An antibody Fv against a Shinella DUF6894 family protein

The starting design is an antibody Fv that sits against strands and loops of a DUF6894 family protein from Shinella, mainly through its heavy-chain variable domain (VH), with the light-chain domain (VL) at one side. All structures and rankings here reflect how a predictive model sees the interface, and none comes from an experiment.

Target sequence, possibly a single domain: MEHGTFARFAGPHRTQQAIEAPMTHYFFHIRSRSERIEDLEGGDFDTVNAAIAEARLAAREILADDLRKGQMDEARLFEIVDSGGRVVACLPFSDVLT

Starting design: VH: EVQLVESGGGLVQPGGSLRLSCAASGFTLRNNYIHWVRQAPGKGLEWVAYIMGLIDETSYADSVKGRFTISADTSKNTAYLQMNSLRAEDTAVYYCARPNVIIIGEHNEDYWGQGTLVTVSS VL: DIQMTQSPSSLSASVGDRVTITCRASQSIDDALAWYQQKPGKAPKLLIYSADTLESGVPSRFSGSGSGTDFTLTISSLQPEDFATYYCQQYYNYPLTFGQGTKVEIK

Here is the predicted structure of the unmutated complex.
């Protein structure tokens, strides 16, 4: 299921090592009817819209991998959650192909 | 253009049943949280239920649990509220809505239908 | 359940006045608060979400503030079209709950 895409969300990438304006940490859980696959690492983003953009790319990668395995399951969504546990956005996998 | 159109309201006796429809156009209903919100005459707003069809998720207000069922038909792009064992306090205008309380696919827009009146009276 | 209490229940004001409506949550809801405007015979219209973020197309005379339990909607210069009932609504937890409403009347 999970590939290097989620690892790219988790790692702090600070090219300058400078103290910059605070970013917000978000987690990208995958939900379906039957299960919730947790993102334990998350990633830092300036805005929720930036987090959604990364989730869109990640969902496309997951669907591409599914297709290579002879599968296609669009009945999932990313549940984007802040560090306090609040859901701030949902991104259906079926929305990322259009 | 995004639209939500409610239908199926009317006059019904206590203990009766009614099914409301919420027809969506301009977006895929299954991919969105669809809510029913009601307003008794001269009163405020009360949330009733939601469905997220993609993952078959539903939730209900305590006042309607066991009596109301929310469902969706993907082929018709329509949500339904089946209302059984109706009581006088269920009298209200019923709105279906796609509220902007959780961002879905970068949408920030809130959409409501114009409502359908349900009157439960002897 | 999270109770939302609005104040005042109604008010009368003149065109051009600054109007302030308050909303109090029975527990912290962080910034998960929306303000709706409703005119007679019409569906509610979202004005503000996340306590202080204007919905697209909403005039800039509307503003929101607050976090936690105490929230405020402000109309900086009341216009004739602002005659309506205003509702706050929390979306921190289900069930979603609304304040009882504030009716704004133009003198």
């Amino acid at each position: 299921m999970e590939h290097g895409t989620f690892a790219r969300f988790a790692g702090p990438h600070r090219t300058q090592q400078a103290i910059e304006a605070p970013m917000t940490h978000y987690f990208f859980h995958i939900r379906s009817r039957s299960e919730r696959i947790e993102d334990l690492e998350g990633g830092d983003f300036d805005t929720v819209n930036a987090a959604i953009a990364e989730a869109r790319l990640a969902a496309r990668e997951i669907l591409a991998d599914d297709l290579r395995k002879g599968q296609m399951d669009e009945a999932r969504l990313f549940e984007i959650v802040d560090s306090g546990g609040r859901v701030v956005a949902c991104l259906p996998f079926s929305d990322v192909l259009t | 253009e995004v639209q939500l159109v409610e239908s199926g309201g009317g006059l019904v006796q206590p203990g009766g049943s009614l099914r409301l429809s919420c027809a969506a156009s301009g977006f895929t209903l299954r991919n969105n949280y669809i809510h029913w919100v009601r307003q008794a005459p001269g009163k405020g707003l009360e949330w009733v239920a939601y469905i997220m069809g993609l993952i078959d998720e539903t939730s209900y207000a305590d006042s309607v649990k066991g009596r109301f069922t929310i469902s969706a038909d993907t082929s018709k792009n329509t949500a339904y509220l089946q209302m059984n064992s109706l009581r006088a306090e269920d009298t209200a205008v019923y709105y279906c809505a796609r509220p902007n309380v959780i961002i879905i696919g970068e949408h920030n827009e809130d959409y409501w239908g114009q409502g359908t009146l349900v009157t439960v009276s002897s | 359940d999270i109770q939302m209490t609005q104040s005042p229940s109604s008010l009368s004001a003149s065109v051009g006045d600054r109007v302030t409506i308050t909303c109090r949550a029975s527990q912290s809801i962080d910034d998960a608060l929306a303000w709706y405007q409703q005119k007679p015979g019409k569906a509610p219209k979202l004005l503000i979400y996340s306590a202080d973020t204007l919905e697209s197309g909403v005039p800039s005379r509307f503003s929101g503030s607050g976090s936690g339990t105490d929230f405020t909607l402000t109309i900086s210069s009341l216009q004739p079209e602002d005659f309506a009932t205003y509702y706050c609504q929390q979306y921190y937890n289900y069930p979603l709950t609304f304040g009882q409403g504030t009716k704004v009347e133009i003198k």

Numbering is sequential along each chain. Antibody residues carry VH or VL, and all others belong to the target. CDR-H3 lies along the strand containing Ala89 and Cys90, while CDR-H2 covers Leu77 and forms salt bridges with Arg31 and Arg33. CDR-H1 reaches Pro92, Ser94 and Asp95, and VL meets Arg86. Each mutant is made from, and compared with, the best design so far, called the working design.

Changing VH Gly105 to Ser gives a mutant that ranks lower. The glycine in CDR-H3 makes a backbone hydrogen bond with Cys90. Serine adds bulk and restricts the backbone, which may disturb that pairing here, but the mutant cannot be placed reliably enough to tell.

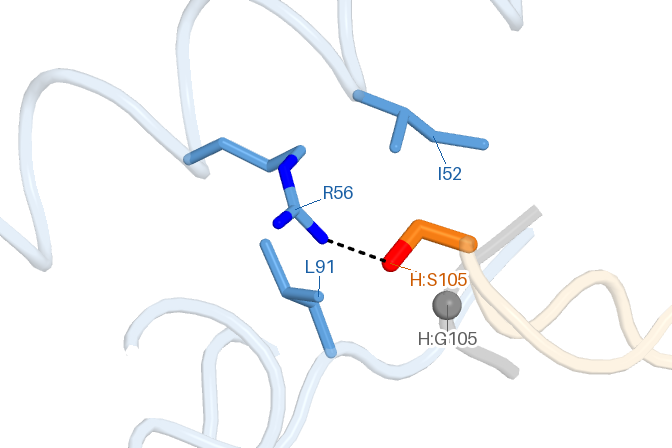
VH Gly105 to Ser near Ile52, Arg56 and Leu91, with the old side chain in gray, the new in orange and target residues in blue. The close-ups each come from a single predicted structure, whose polar contacts are dashed; the text goes by what most predictions agree on, which may be fewer bonds.

VH Ile102 to Met also ranks lower. The branched isoleucine rests against Ala89, and a longer, more flexible methionine might fit less well in this setting. No dependable pose is available to check that.

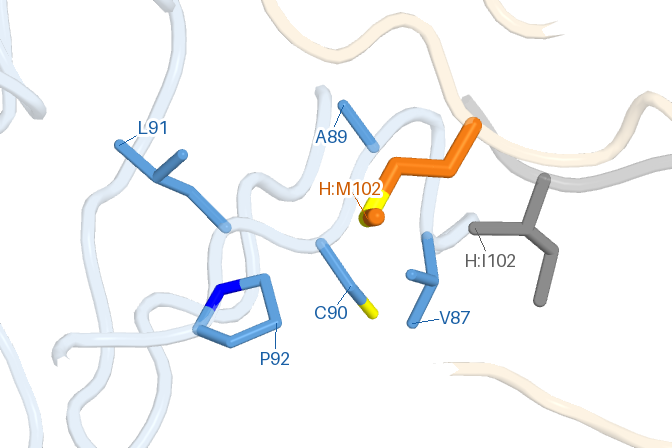
VH Ile102 to Met, overlaid on the earlier pose, beside Val87, Ala89, Cys90, Leu91 and Pro92.

Combining VH Tyr33 to Asn, VH Leu54 to Arg and VH Ile103 to Leu ranks far lower. The original side chains cover Cys90, Ala75 with Pro92, and Ile52 with Ala89, respectively. Polar or charged replacements seem ill suited to this nonpolar surface, although the pose is uncertain and no single mutation can be blamed.

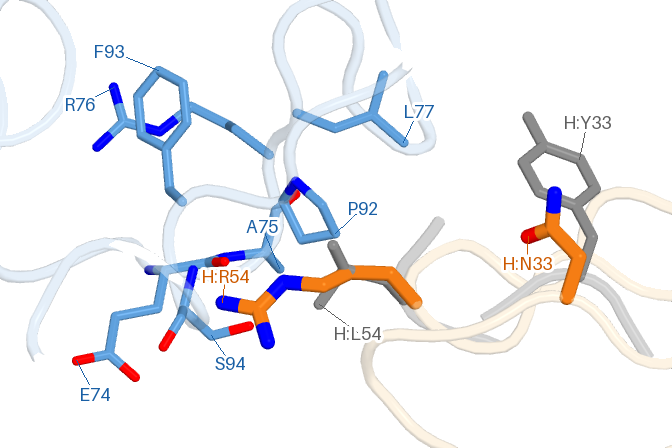
VH Leu54 to Arg and VH Tyr33 to Asn, overlaid on the earlier pose, with Ala75, Leu77, Pro92 and nearby residues.

With VH Glu57 to Gln, the design ranks lower. Glutamine keeps the size of glutamate but lacks the charge that pairs with Arg31. The lost salt bridge is a likely cause, though the mutant's placement is unresolved.

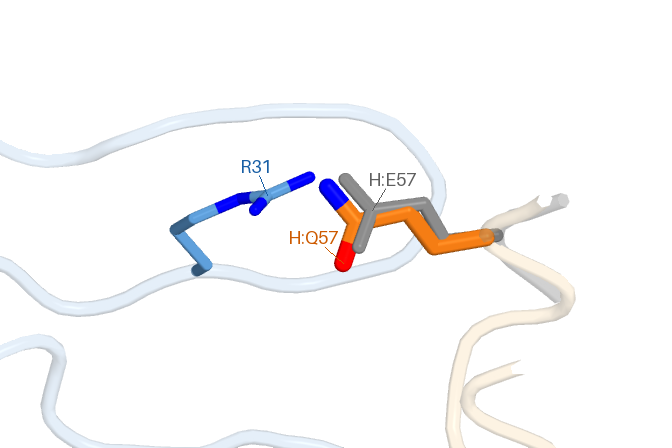
VH Glu57 to Gln, overlaid on the earlier pose, next to Arg31.

Together, VH Glu57 to Asp, VH Gly105 to Ser and VL Tyr92 to Glu rank higher, and this mutant becomes the working design. The shorter aspartate keeps the salt bridge to Arg31, and VL Glu92 forms one with Arg86, where tyrosine only packed. VH Ser105 merely grazes Cys90, while VH Ile103 loses its backbone bond there and VH Ile104 leaves Pro92. The new charge pair may outweigh these losses, especially as the serine ranks lower alone, but its contribution is not isolated.

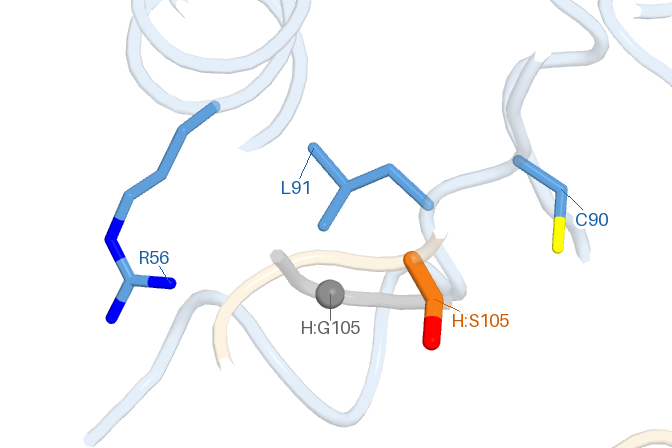
VH Gly105 to Ser with Arg56, Cys90 and Leu91.

VH Met52 to Phe ranks far lower. This CDR-H2 methionine lies against Leu77, and a rigid ring may not fit where a flexible chain does. Without a trustworthy pose, that remains an inference.

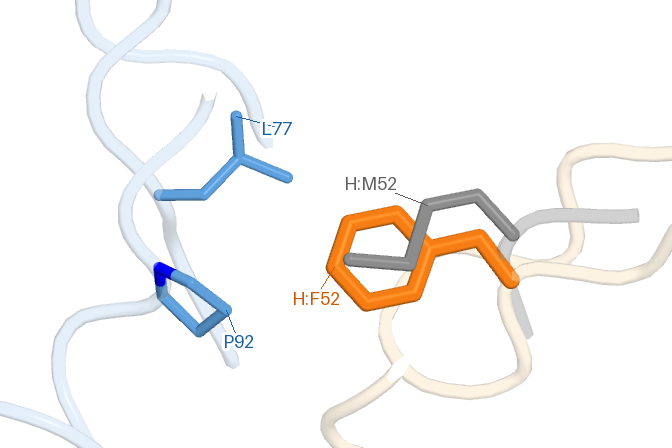
VH Met52 to Phe near Leu77 and Pro92.

VH Pro99 to Leu ranks higher and is carried forward. Neither residue touches the target consistently, so contacts do not explain the gain. Removing proline's constraint at the base of CDR-H3 may let the loop settle differently.

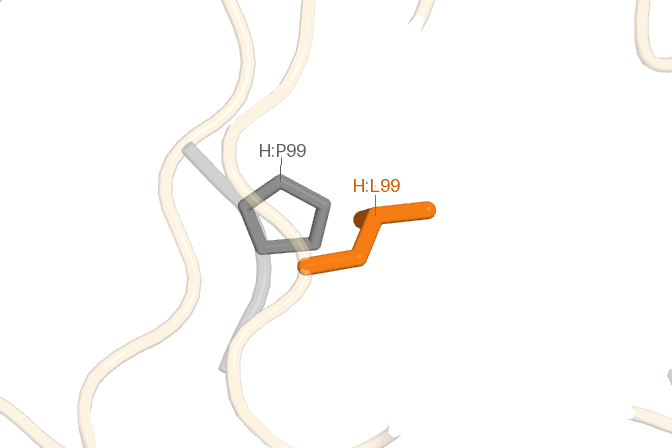
VH Pro99 to Leu, with no target residue close enough to be drawn.

Replacing VH Glu106 with Arg ranks far lower. The glutamate lies against Ile52, Arg56 and Leu91 and forms a salt bridge with Arg56. Arginine instead brings a positive charge close to Arg56, and repulsion plausibly unsettles the loop. VH Ile103 moves from Val87 and Cys90 toward Val48 and Ile52, and VH Ile104 loses its backbone bond to Val88.

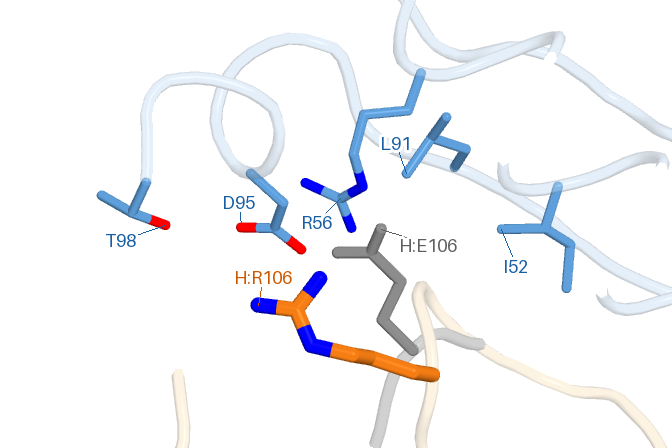
VH Glu106 to Arg among Ile52, Arg56, Leu91, Asp95 and Thr98.

The mutant with VH Ile104 to Tyr ranks lower. In the working design, the isoleucine packs against Ala89 and pairs its backbone with Val88 and Cys90. Tyrosine reaches the helix at Val48 and Ile52 and hydrogen bonds to Asn49, but retains only the Val88 pairing. The helix contacts apparently do not compensate for a looser hold on the strand.

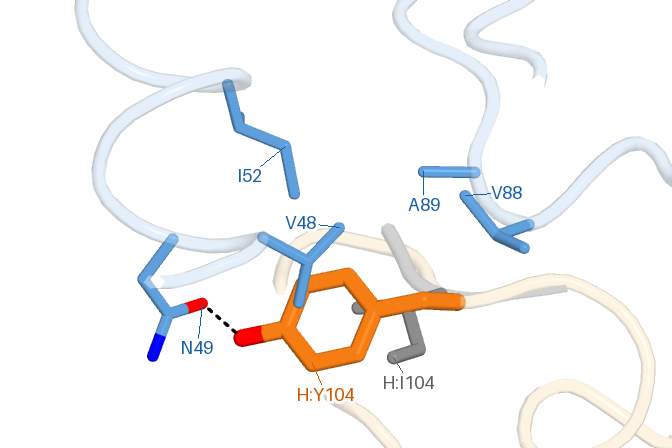
VH Ile104 to Tyr with Val48, Asn49, Ile52, Val88 and Ala89.

VH Arg30 to Lys, VH Ile103 to Leu and VH Ile104 to Met jointly rank lower. Lysine avoids the arginine's close approach to the like-charged Arg33. However, both new CDR-H3 residues lose Ala89, VH Met104 loses the backbone bond to Cys90, and VH Leu54 leaves Leu77. Isoleucine's branching near the backbone favors extended strands, which may explain its fit here.

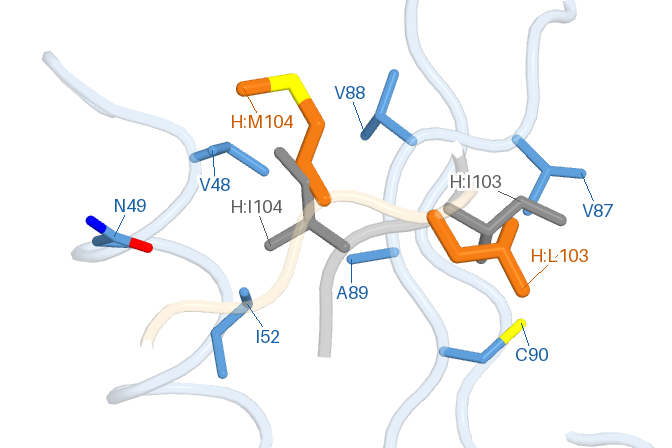
VH Ile104 to Met and VH Ile103 to Leu beside Ile52, Val88, Ala89, Cys90 and their neighbors.

A mutant carrying VH Tyr33 to Asn, VH Glu106 to Arg and VL Glu92 to Gln ranks far lower. VH Asn33 gives up the tyrosine's contact with Cys90, VH Arg106 finds no stable partner, and VL Gln92 touches Arg86 without a salt bridge. The pose shifts, bringing VL Asp30 near the like-charged Asp82. Since the arginine ranks far lower alone, it could account for much of the drop.

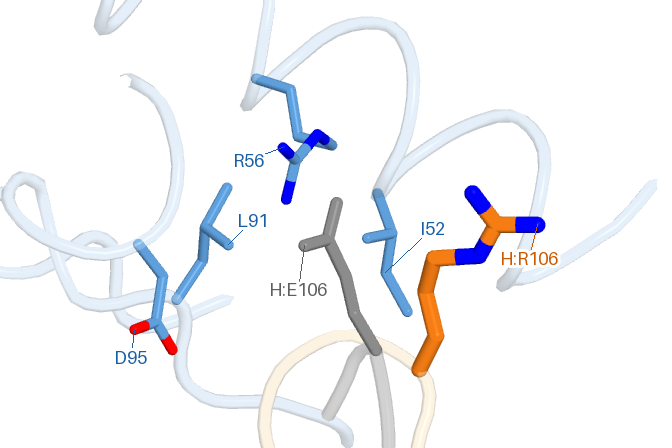
VH Glu106 to Arg with Ile52, Arg56, Leu91 and Asp95.

Introducing VH Gly53 to Ser, VH Ile102 to Met and VH Glu106 to Gly ranks higher, and all are kept in the working design. VH Ser53 loses the glycine's backbone bond to Arg33, and VH Gly106 abandons the glutamate's contacts, including the Arg56 salt bridge. In exchange, VH Met102 lies along Val87 through Cys90, where isoleucine only brushed the target. VH Ile103 trades packing on Val87 and Cys90 for Ile52 and a backbone bond to Val88, VH Tyr33 leaves Cys90, and VH Arg30 pairs with Glu74. Methionine ranks lower alone in the starting design, so its fit probably depends on the surrounding loop, perhaps on the glycine's flexibility.

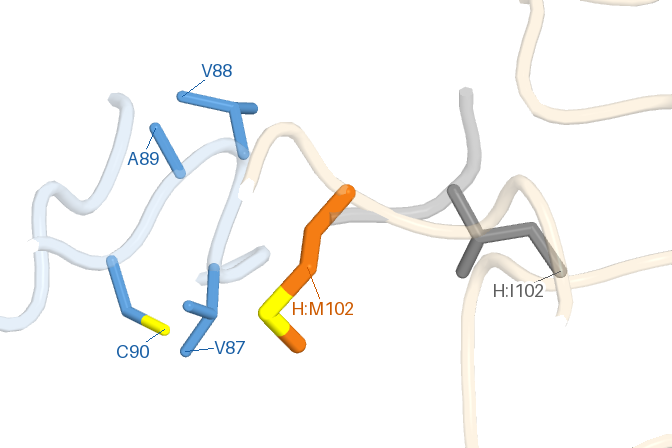
VH Ile102 to Met along Val87, Val88, Ala89 and Cys90.

The combination of VH Arg30 to Tyr, VH Leu54 to Thr and VL Asp30 to Ser ranks far lower. Tyrosine forfeits the Glu74 salt bridge, and the small, polar threonine only skims the patch that leucine fills at Ala75, Leu77 and Pro92. The pose moves, and any relief from removing the acid near Asp82 appears insufficient.

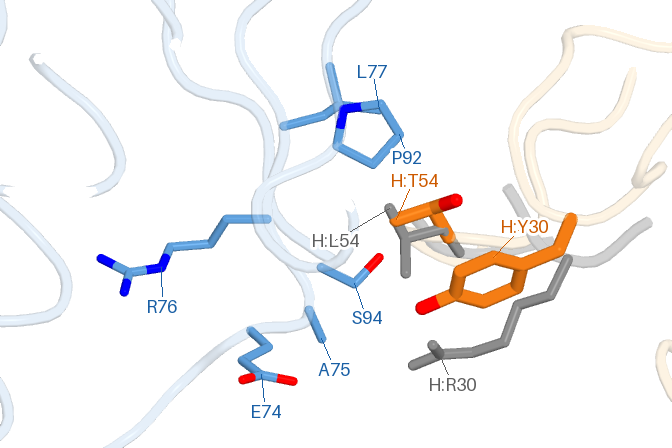
VH Leu54 to Thr and VH Arg30 to Tyr with Glu74, Ala75, Arg76, Leu77, Pro92 and Ser94.

Mutating VH Arg30 to Ile, VH Ser105 to Ile and VL Tyr91 to Arg ranks far lower. The isoleucines cannot reproduce the Glu74 salt bridge or the hydrogen bond that the serine now offers Asp95, alongside its backbone bond to Cys90. VL Arg91 adds positive charge where tyrosine lightly touches Arg86. Any of these could matter, and no reliable pose distinguishes them.

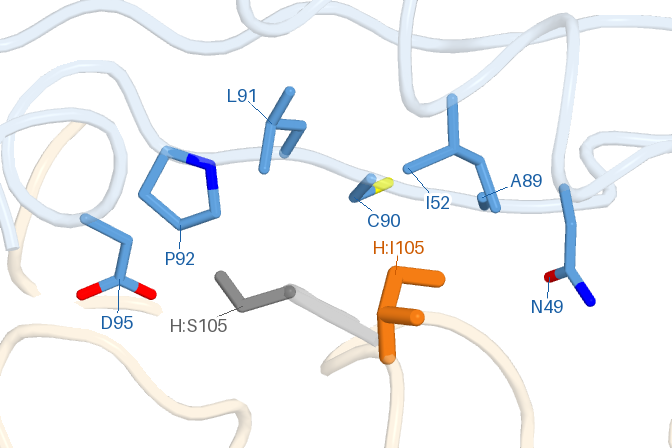
VH Ser105 to Ile near Cys90, Leu91, Pro92, Asp95 and surrounding residues.

VH Asp56 to Glu, VH Asp57 to Phe and VH Ile103 to Trp together rank far lower. Glutamate lengthens the acid paired with Arg33, phenylalanine removes the charge facing Arg31, and tryptophan may crowd the space at Ile52 and Ala89. The placement is too uncertain to confirm these explanations.

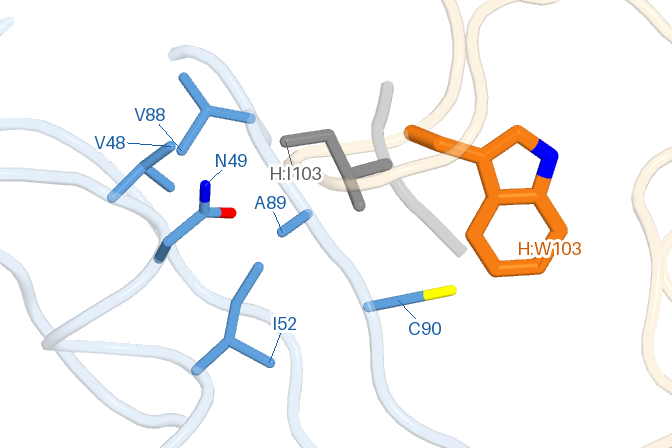
VH Ile103 to Trp, overlaid on the earlier pose, with Val48, Asn49, Ile52, Val88, Ala89 and Cys90.

The best design overall carries VH Ser53, Asp57, Leu99, Met102, Ser105 and Gly106 with VL Glu92. It ranks far higher than the start, and its interface is predicted with confidence.

Final design: VH: EVQLVESGGGLVQPGGSLRLSCAASGFTLRNNYIHWVRQAPGKGLEWVAYIMSLIDDTSYADSVKGRFTISADTSKNTAYLQMNSLRAEDTAVYYCARLNVMIISGHNEDYWGQGTLVTVSS VL: DIQMTQSPSSLSASVGDRVTITCRASQSIDDALAWYQQKPGKAPKLLIYSADTLESGVPSRFSGSGSGTDFTLTISSLQPEDFATYYCQQYENYPLTFGQGTKVEIK

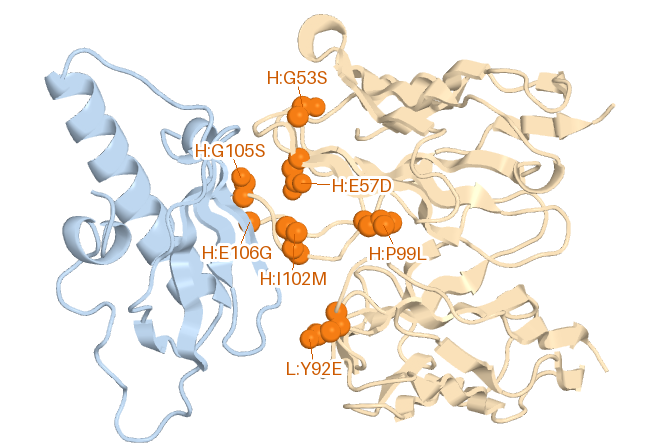
The final complex, with the target in pale blue, the antibody in pale orange and side chains that differ from the start as orange spheres.

Against this target, the predictions favor a CDR-H3 that pairs its backbone with Val88 and Cys90 and covers the strand with aliphatic side chains. Isoleucine suits VH 103 and 104, while VH Met102 and VH Ser105 are favored only in combination with other mutations. Beside the strand, VH Met52, Leu54 and Ile55 cover the patch around Leu77, and VH Asn31 hydrogen bonds to Ser94 and Asp95. Around this core the predictions favor complementary charges: acids at VH 56 and 57 for Arg33 and Arg31, acids at VL 31 and 92 for Arg86, and arginine at VH 30 for Glu74. The Arg56 salt bridge appears dispensable, but a positive charge at VH 106 is best avoided. Also disfavored are aromatic rings at VH 52 and 104, a neutral residue at VH 57 and, on evidence from combined mutations only, polar residues at VH 54 or great bulk at VH 103.